Client: My target is an HPt domain-containing protein from Rhodovulum: MFVDLGEARAEGLIEMSVGRIEELLARLAIAAEDGRPETCAGLAREIRAVSDMIGLLSLSWAARGVERAALSRDPVALAATRDRLRRMALRSFRLTEELRHRSG

My starting design is an 82-residue minibinder: MSEEYFERFIDEYLSEDIAEILKKEIEKHPEEYKNLAIAIRKAMEKLSEKELKSLAAEIAFWVKEGSSEEALRVADSLLEEL

The predicted pose of the binder on its target:
């Protein structure tokens, strides 16, 4: 009876991954405020990897934008791409939370 | 009318280098950029100066990176918001 275990593991993986992304977003904000573009790029890459793992493709694309903006050392572009990343994360997290609470 | 707002946006918010690249891309693929022009018109009507500068910075970044697909994604997202 291995089929049922896959769904429980997938839900647990998503919950852990959302928490990890939230942590990475908080660290990204700090690194951006401190003017550390290499750190911003690294954190964005981690957000991208976690997003890809759980299929949050819009979030993954937004994180790619932040990574590229940080590496080009364009602080205005970094701020703009970070704004879109935050919006996509809030949207993605609301959807995952909504699905978890649809036991109504 | 969308083209007038688009040209004003380019002139007011983008550097000459970025504007030249974007205009050449539009000449090559005018139908692909139609939604970007519509999105820019709506943005010029509804967004604050700060928001327009942020939009311009993101578009300029994608143009400089040669990532027309991502610039078009920004336009599609904006049309859904506005």
């Amino acid at each position: 009876m291995f089929v049922d275990l896959g769904e429980a593991r997938a839900e647990g993986l998503i919950e852990m991954s959302v928490g990890r992304i939230e942590e990475l977003l908080a660290r990204l904000a700090i690194a951006a405020e401190d003017g550390r573009p290499e750190t911003c790029a690294g954190l964005a890459r981690e957000i991208r990897a976690v997003s890809d793992m759980i299929g949050l493709l819009s979030l993954s694309w937004a994180a790619r934008g932040v990574e590229r903006a940080a590496l080009s050392r364009d602080p205005v572009a970094l701020a703009a791409t970070r704004d879109r990343l935050r919006r996509m994360a809030l949207r993605s997290f609301r959807l995952t939370e909504e699905l978890r609470h649809r036991s109504g | 009318m969308s083209e007038e707002y688009f040209e004003r946006f380019i002139d007011e918010y983008l550097s000459e280098d970025i504007a030249e690249i974007l205009k050449k891309e539009i000449e090559k693929h005018p139908e692909e950029y139609k939604n970007l022009a519509i999105a820019i018109r709506k943005a010029m009507e509804k967004l604050s100066e700060k928001e327009l500068k942020s939009l311009a910075a993101e578009i300029a970044f994608w143009v400089k990176e040669g990532s027309s697909e991502e610039a078009l994604r920004v336009a599609d997202s904006l049309l859904e918001e506005l």

What is the site like?

Consultant: It is mostly helical and rich in arginine. Target R64, R68, R84, R87 and R91 lie among small residues, the acidic D83, and the bulkier W61 and M88. The starting binder has no reliable placement against it. All structures and binding effects here are computed, not measured.

Client: What is your verdict on the binder swap E58D: a help, a hindrance, or neither?

Consultant: A predicted hindrance. It shortens an acidic side chain in helix 4, but neither version docks convincingly, so contacts cannot explain the loss. The start remains the incumbent, our best design so far.

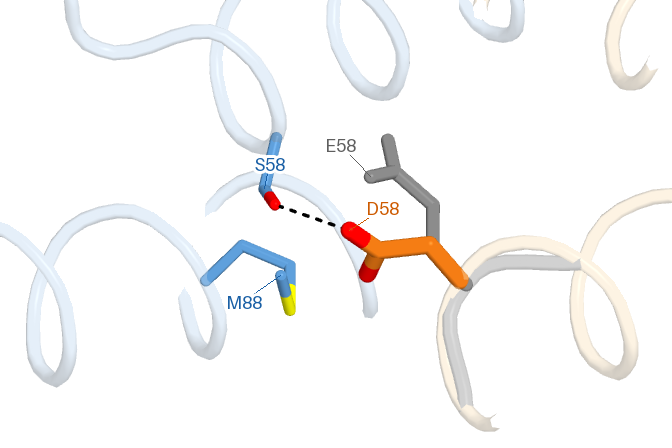
E58D near target S58 and M88, with the old binder laid onto the new pose, the old side chain gray, the new orange and target residues blue. Each close-up shows one of several predicted models, with close polar atoms joined by dashes; the text goes by what most predictions agree on, which may be fewer bonds.

Client: True or false: the S54T/F61Y variant binds less tightly than the incumbent.

Consultant: True, as modelled. These helix 4 swaps add a methyl group and a ring hydroxyl, respectively. The placement stays uncertain, and neither swap can be blamed alone.

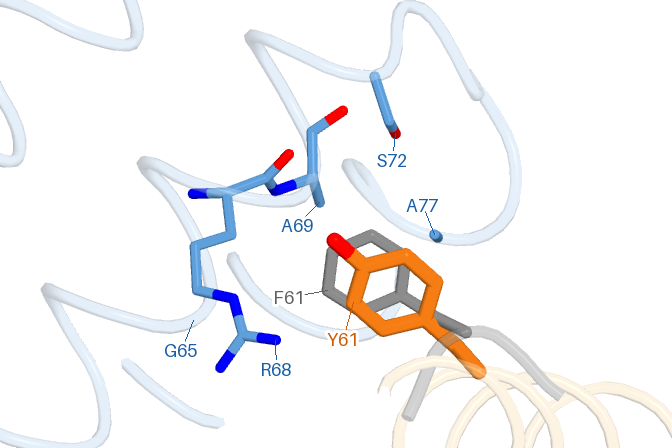
F61Y with target G65, R68, A69, S72 and A77.

Client: Would E58K bind weaker than the incumbent, or stronger?

Consultant: Weaker, by prediction. A positive charge may be unwelcome near so many arginines, but there is no dependable pose to support that inference.

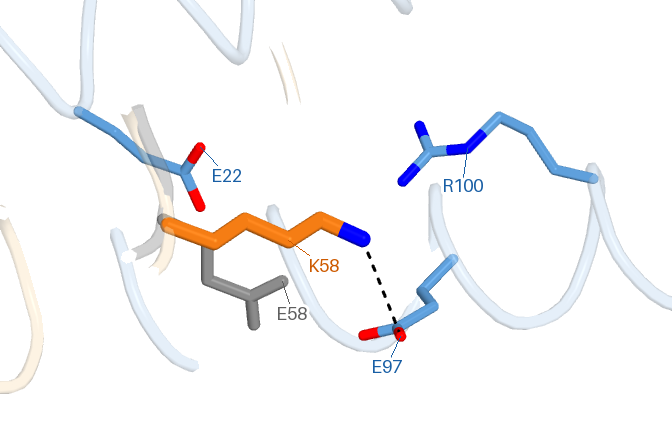
E58K with target E22, E97 and R100, the old binder overlaid on the new pose.

Client: If the S67D variant were made, would it lose grip?

Consultant: No, its grip is expected to tighten. The binder now takes a credible pose, with D67, in the loop between helices 4 and 5, forming a salt bridge to target R68. That pairing plausibly helps locate it. S67D is carried forward.

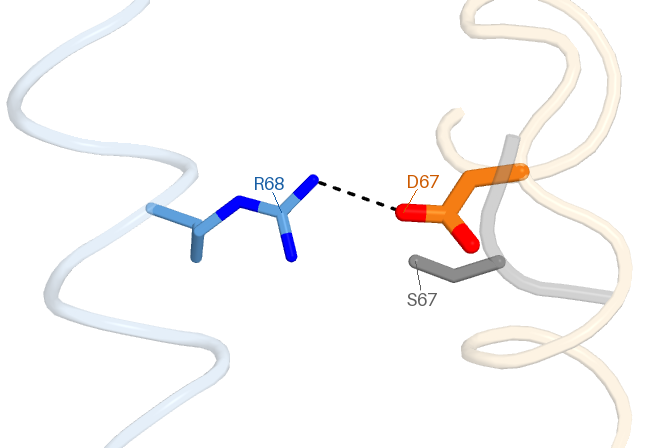
S67D with target R68.

Client: Is E58H/R73D a help, a hindrance, or neither?

Consultant: A large predicted hindrance. In the incumbent, binder E58 rests against target T81 and R84, pairing with the latter's charge. Binder R73, in helix 5, lies against target W61, despite the like charge of target R64 nearby. The variant has no trustworthy pose, and either swap could be responsible.

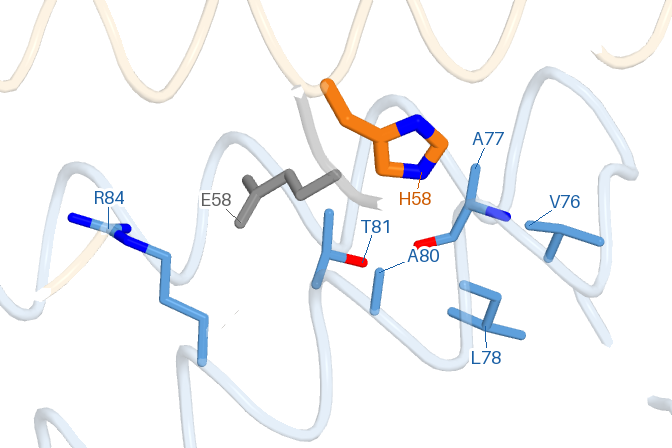
E58H with target V76, A77, L78, A80, T81 and R84.

Client: True or false: E58D, now alongside D67, binds less tightly than the incumbent.

Consultant: False; it is predicted to bind far more tightly. The shorter acid keeps the salt bridge to target R84, while its packing moves from target T81 and R84 to A80. This swap hurt the starting design, so its value seems to depend on binder D67 settling the pose. It joins the incumbent.

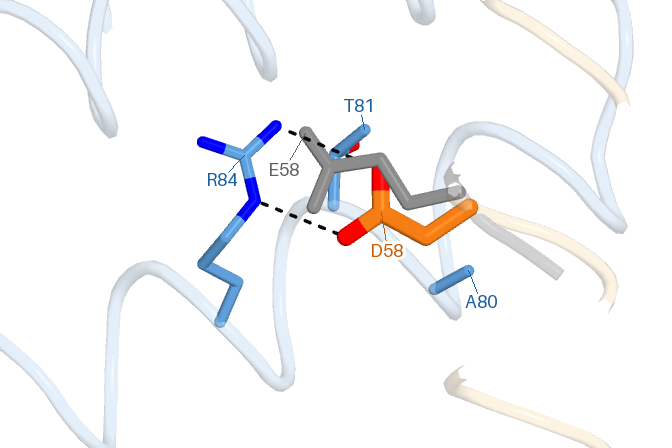
E58D with target A80, T81 and R84.

Client: Would I40L/D58E bind weaker or stronger?

Consultant: Weaker, the predictions say. Binder position 40, in helix 3, makes no lasting target contact either way. Glutamate at 58 still pairs with target R84 but leaves A80 for T81 and R84. That fits a preference for aspartate in this pose, though I40L may contribute.

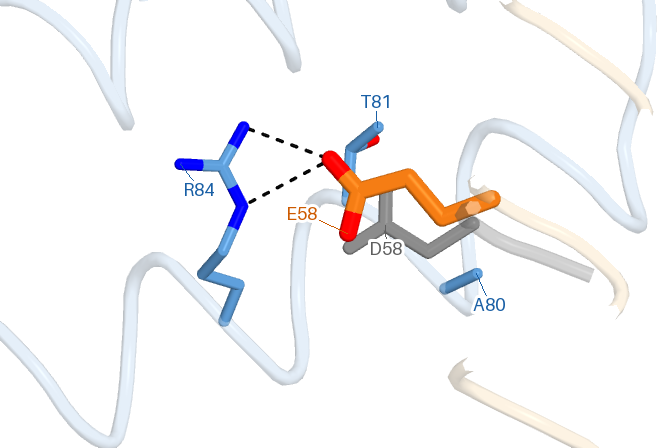
D58E with target A80, T81 and R84.

Client: Would A71V loosen the grip?

Consultant: No, the modelled grip tightens. Neither side chain at this helix 5 position consistently touches the target, so contacts offer no explanation. Valine might improve packing within the binder. A71V is kept.

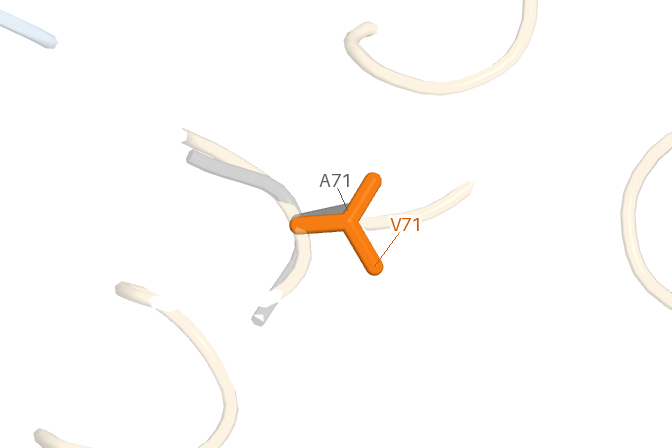
A71V, with no target residue close enough to draw.

Client: What is your verdict on E70D?

Consultant: A major hindrance to predicted binding. Binder E70, in helix 5, forms salt bridges with target R68 and R84, whereas D70 holds only R68. Binder W62 also comes away from target T81. Aspartate is a methylene shorter and apparently cannot reach R84.

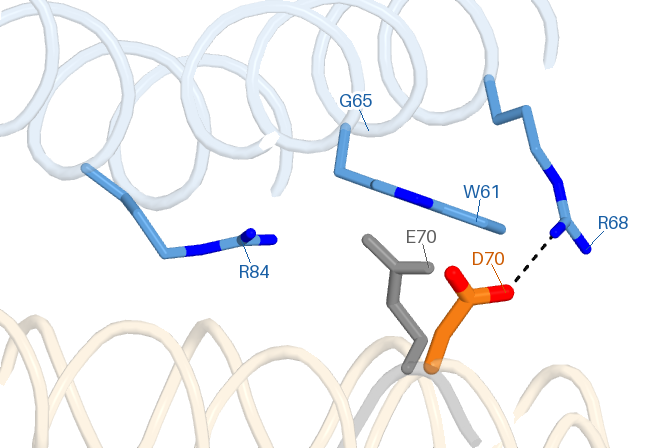
E70D with target W61, G65, R68 and R84.

Client: True or false: S54R binds less tightly than the incumbent.

Consultant: True, and by a wide computed margin. Binder S54 hydrogen-bonds to target D83. Arginine lies against D83 and makes a salt bridge, which sounds attractive. However, binder S77 loses contact with target M88, and binder E80 loses its hydrogen bond to target S58. Accommodating the long side chain may unseat helix 5.

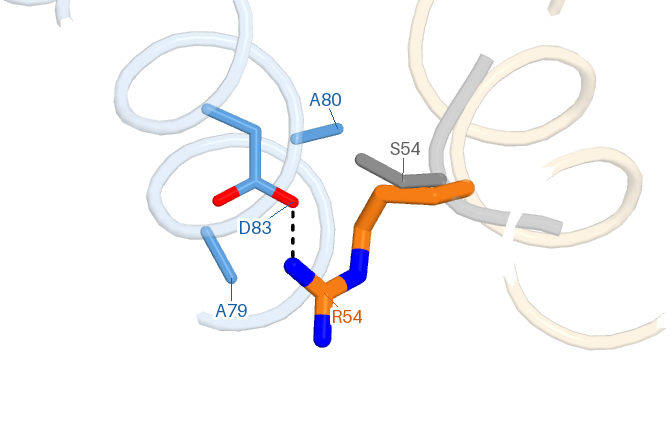
S54R with target A79, A80 and D83.

Client: Would V74H bind weaker or stronger?

Consultant: Much weaker, as modelled. Both side chains meet target R84, but the surroundings change. Binder F61 gains contact with target R68, while binder D67 loses its salt bridge there. Binder W62 and S77 also part from target T81 and R84, respectively. The larger, more polar ring probably fits poorly where valine sat.

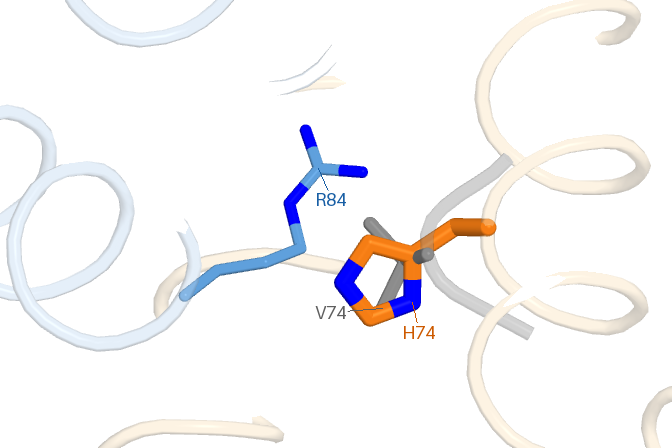
V74H with target R84.

Client: If R73P were made, would it lose grip?

Consultant: Yes, its predicted grip loosens sharply. The binder arginine that lay against target W61 is gone, and the docking becomes uncertain. Proline lacks a backbone amide hydrogen, so it may also distort helix 5.

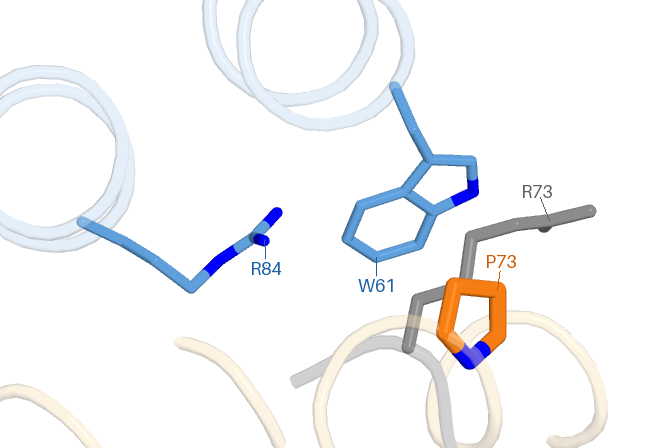
R73P with target W61 and R84.

Client: Does F6L/L78I help, hinder, or neither?

Consultant: It helps, by prediction. Binder position 6, in helix 1, has no persistent target contact, and position 78, in helix 5, only grazes target R87 before and after. The contacts leave the gain unexplained, and neither swap earns separate credit. Both enter the incumbent.

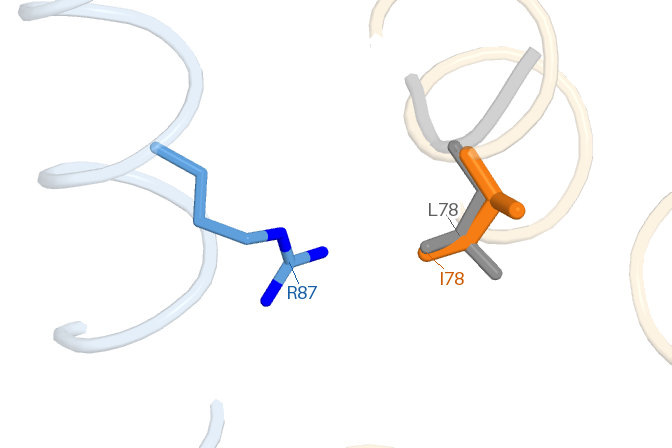
L78I with target R87.

Client: True or false: E70D/S77D binds less tightly than this incumbent.

Consultant: True, it is expected to bind less tightly. In this incumbent, binder E70 pairs with target R64 and R84; D70 pairs with R64 and R68 instead. Binder D77 keeps serine's contacts with target R84 and M88 and adds a salt bridge to R84. Yet binder W62 and E80 lose their packing against target T81 and R91, respectively. The new bridge may partly offset the shortened acid, but S77D is not isolated here.

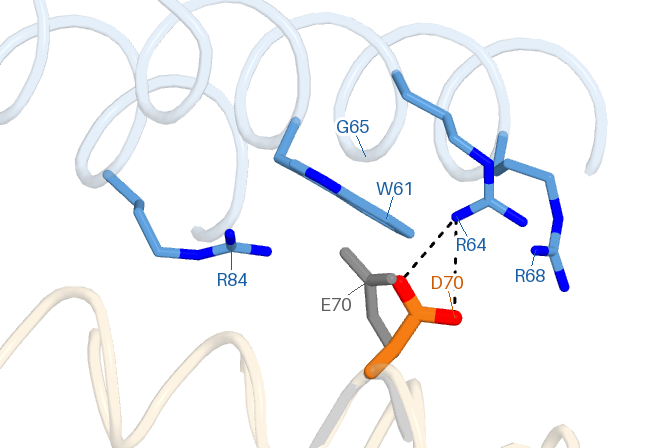
E70D with target W61, R64, G65, R68 and R84.

Client: Would F61M/W62M bind weaker or stronger?

Consultant: Far weaker, the modelling suggests. In helix 4, binder F61 covers target A69, S72 and A77, and binder W62 covers target G65, R68 and T81. The variant docks differently: its M61 meets target R91, R94, L95 and E98, and its M62 meets target M88 and R91. Broad, rigid rings probably suit the original patch of mostly small residues better than flexible chains do, though their separate roles are unresolved.

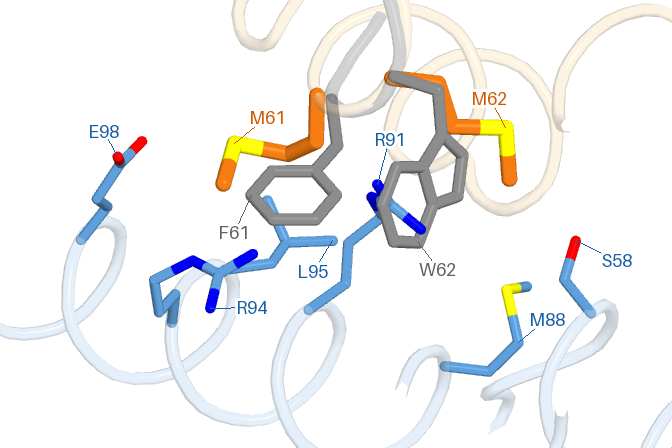
F61M/W62M with target S58, M88, R91, R94, L95 and E98, the old binder overlaid on the new pose.

Client: Would the R73L variant lose grip?

Consultant: Yes, its computed grip loosens greatly. Where arginine rested on target W61, leucine merely brushes target R84 and R87. The pose shifts, separating binder D58 from target A80 and binder S77 from target M88, and breaking the backbone hydrogen bond between binder E80 and target R91. Leucine suits helices, so this loss suggests that arginine's reach and flat end matter against the tryptophan ring.

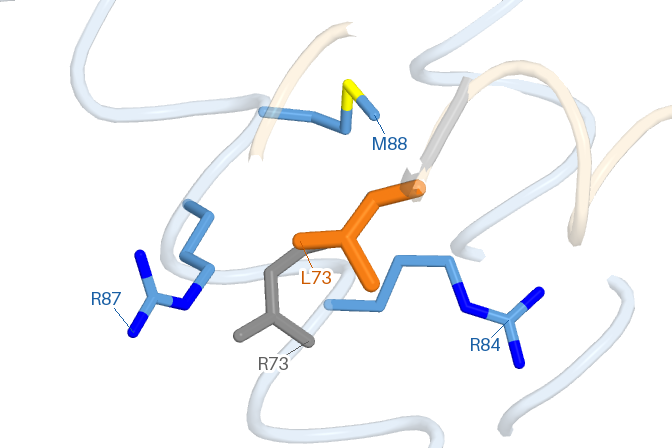
R73L with target R84, R87 and M88, the old binder overlaid on the new pose.

Client: Which design comes out best overall?

Consultant: The one carrying F6L/E58D/S67D/A71V/L78I: MSEEYLERFIDEYLSEDIAEILKKEIEKHPEEYKNLAIAIRKAMEKLSEKELKSLAADIAFWVKEGDSEEVLRVADSILEEL

It is predicted to bind far better than the start, with a confidently modelled interface.

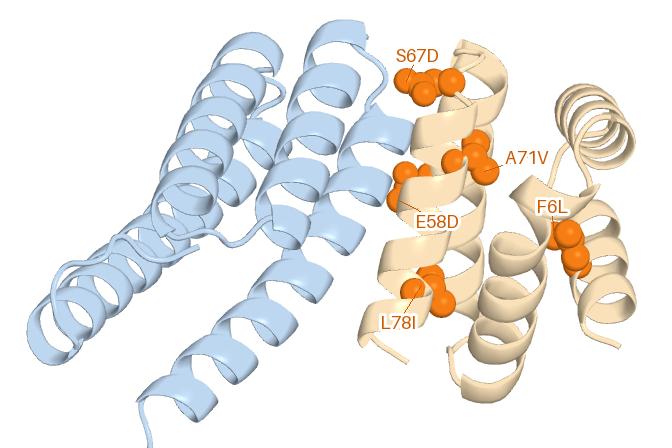
The final complex, with the target pale blue, the binder pale orange and side chains that differ from the start as orange spheres.

Client: What does this target want from a binder?

Consultant: The predictions favor acids facing its arginines from helices 4 and 5 and their connecting loop. Binder D58 pairs with target R84, binder D67 with target R68, binder E70 with target R64 and R84, and binder E81 with target R87. Length matters too: aspartate is preferred at 58 once D67 is present, and glutamate at 70.

They also favor aromatic rings at binder 61 and 62, arginine at 73 against target W61, and compact valine at 74 against target R84. Binder S54 and E80 hydrogen-bond to target D83 and S58, respectively, while binder S77 sits against target R84 and M88. Binder V71 and the L6/I78 pair are favored despite little direct contact.

On the binder, the predictions argue against arginine at 54, histidine at 74, replacing R73, or trading both aromatics for methionine. A new salt bridge has to be weighed against the contacts lost elsewhere.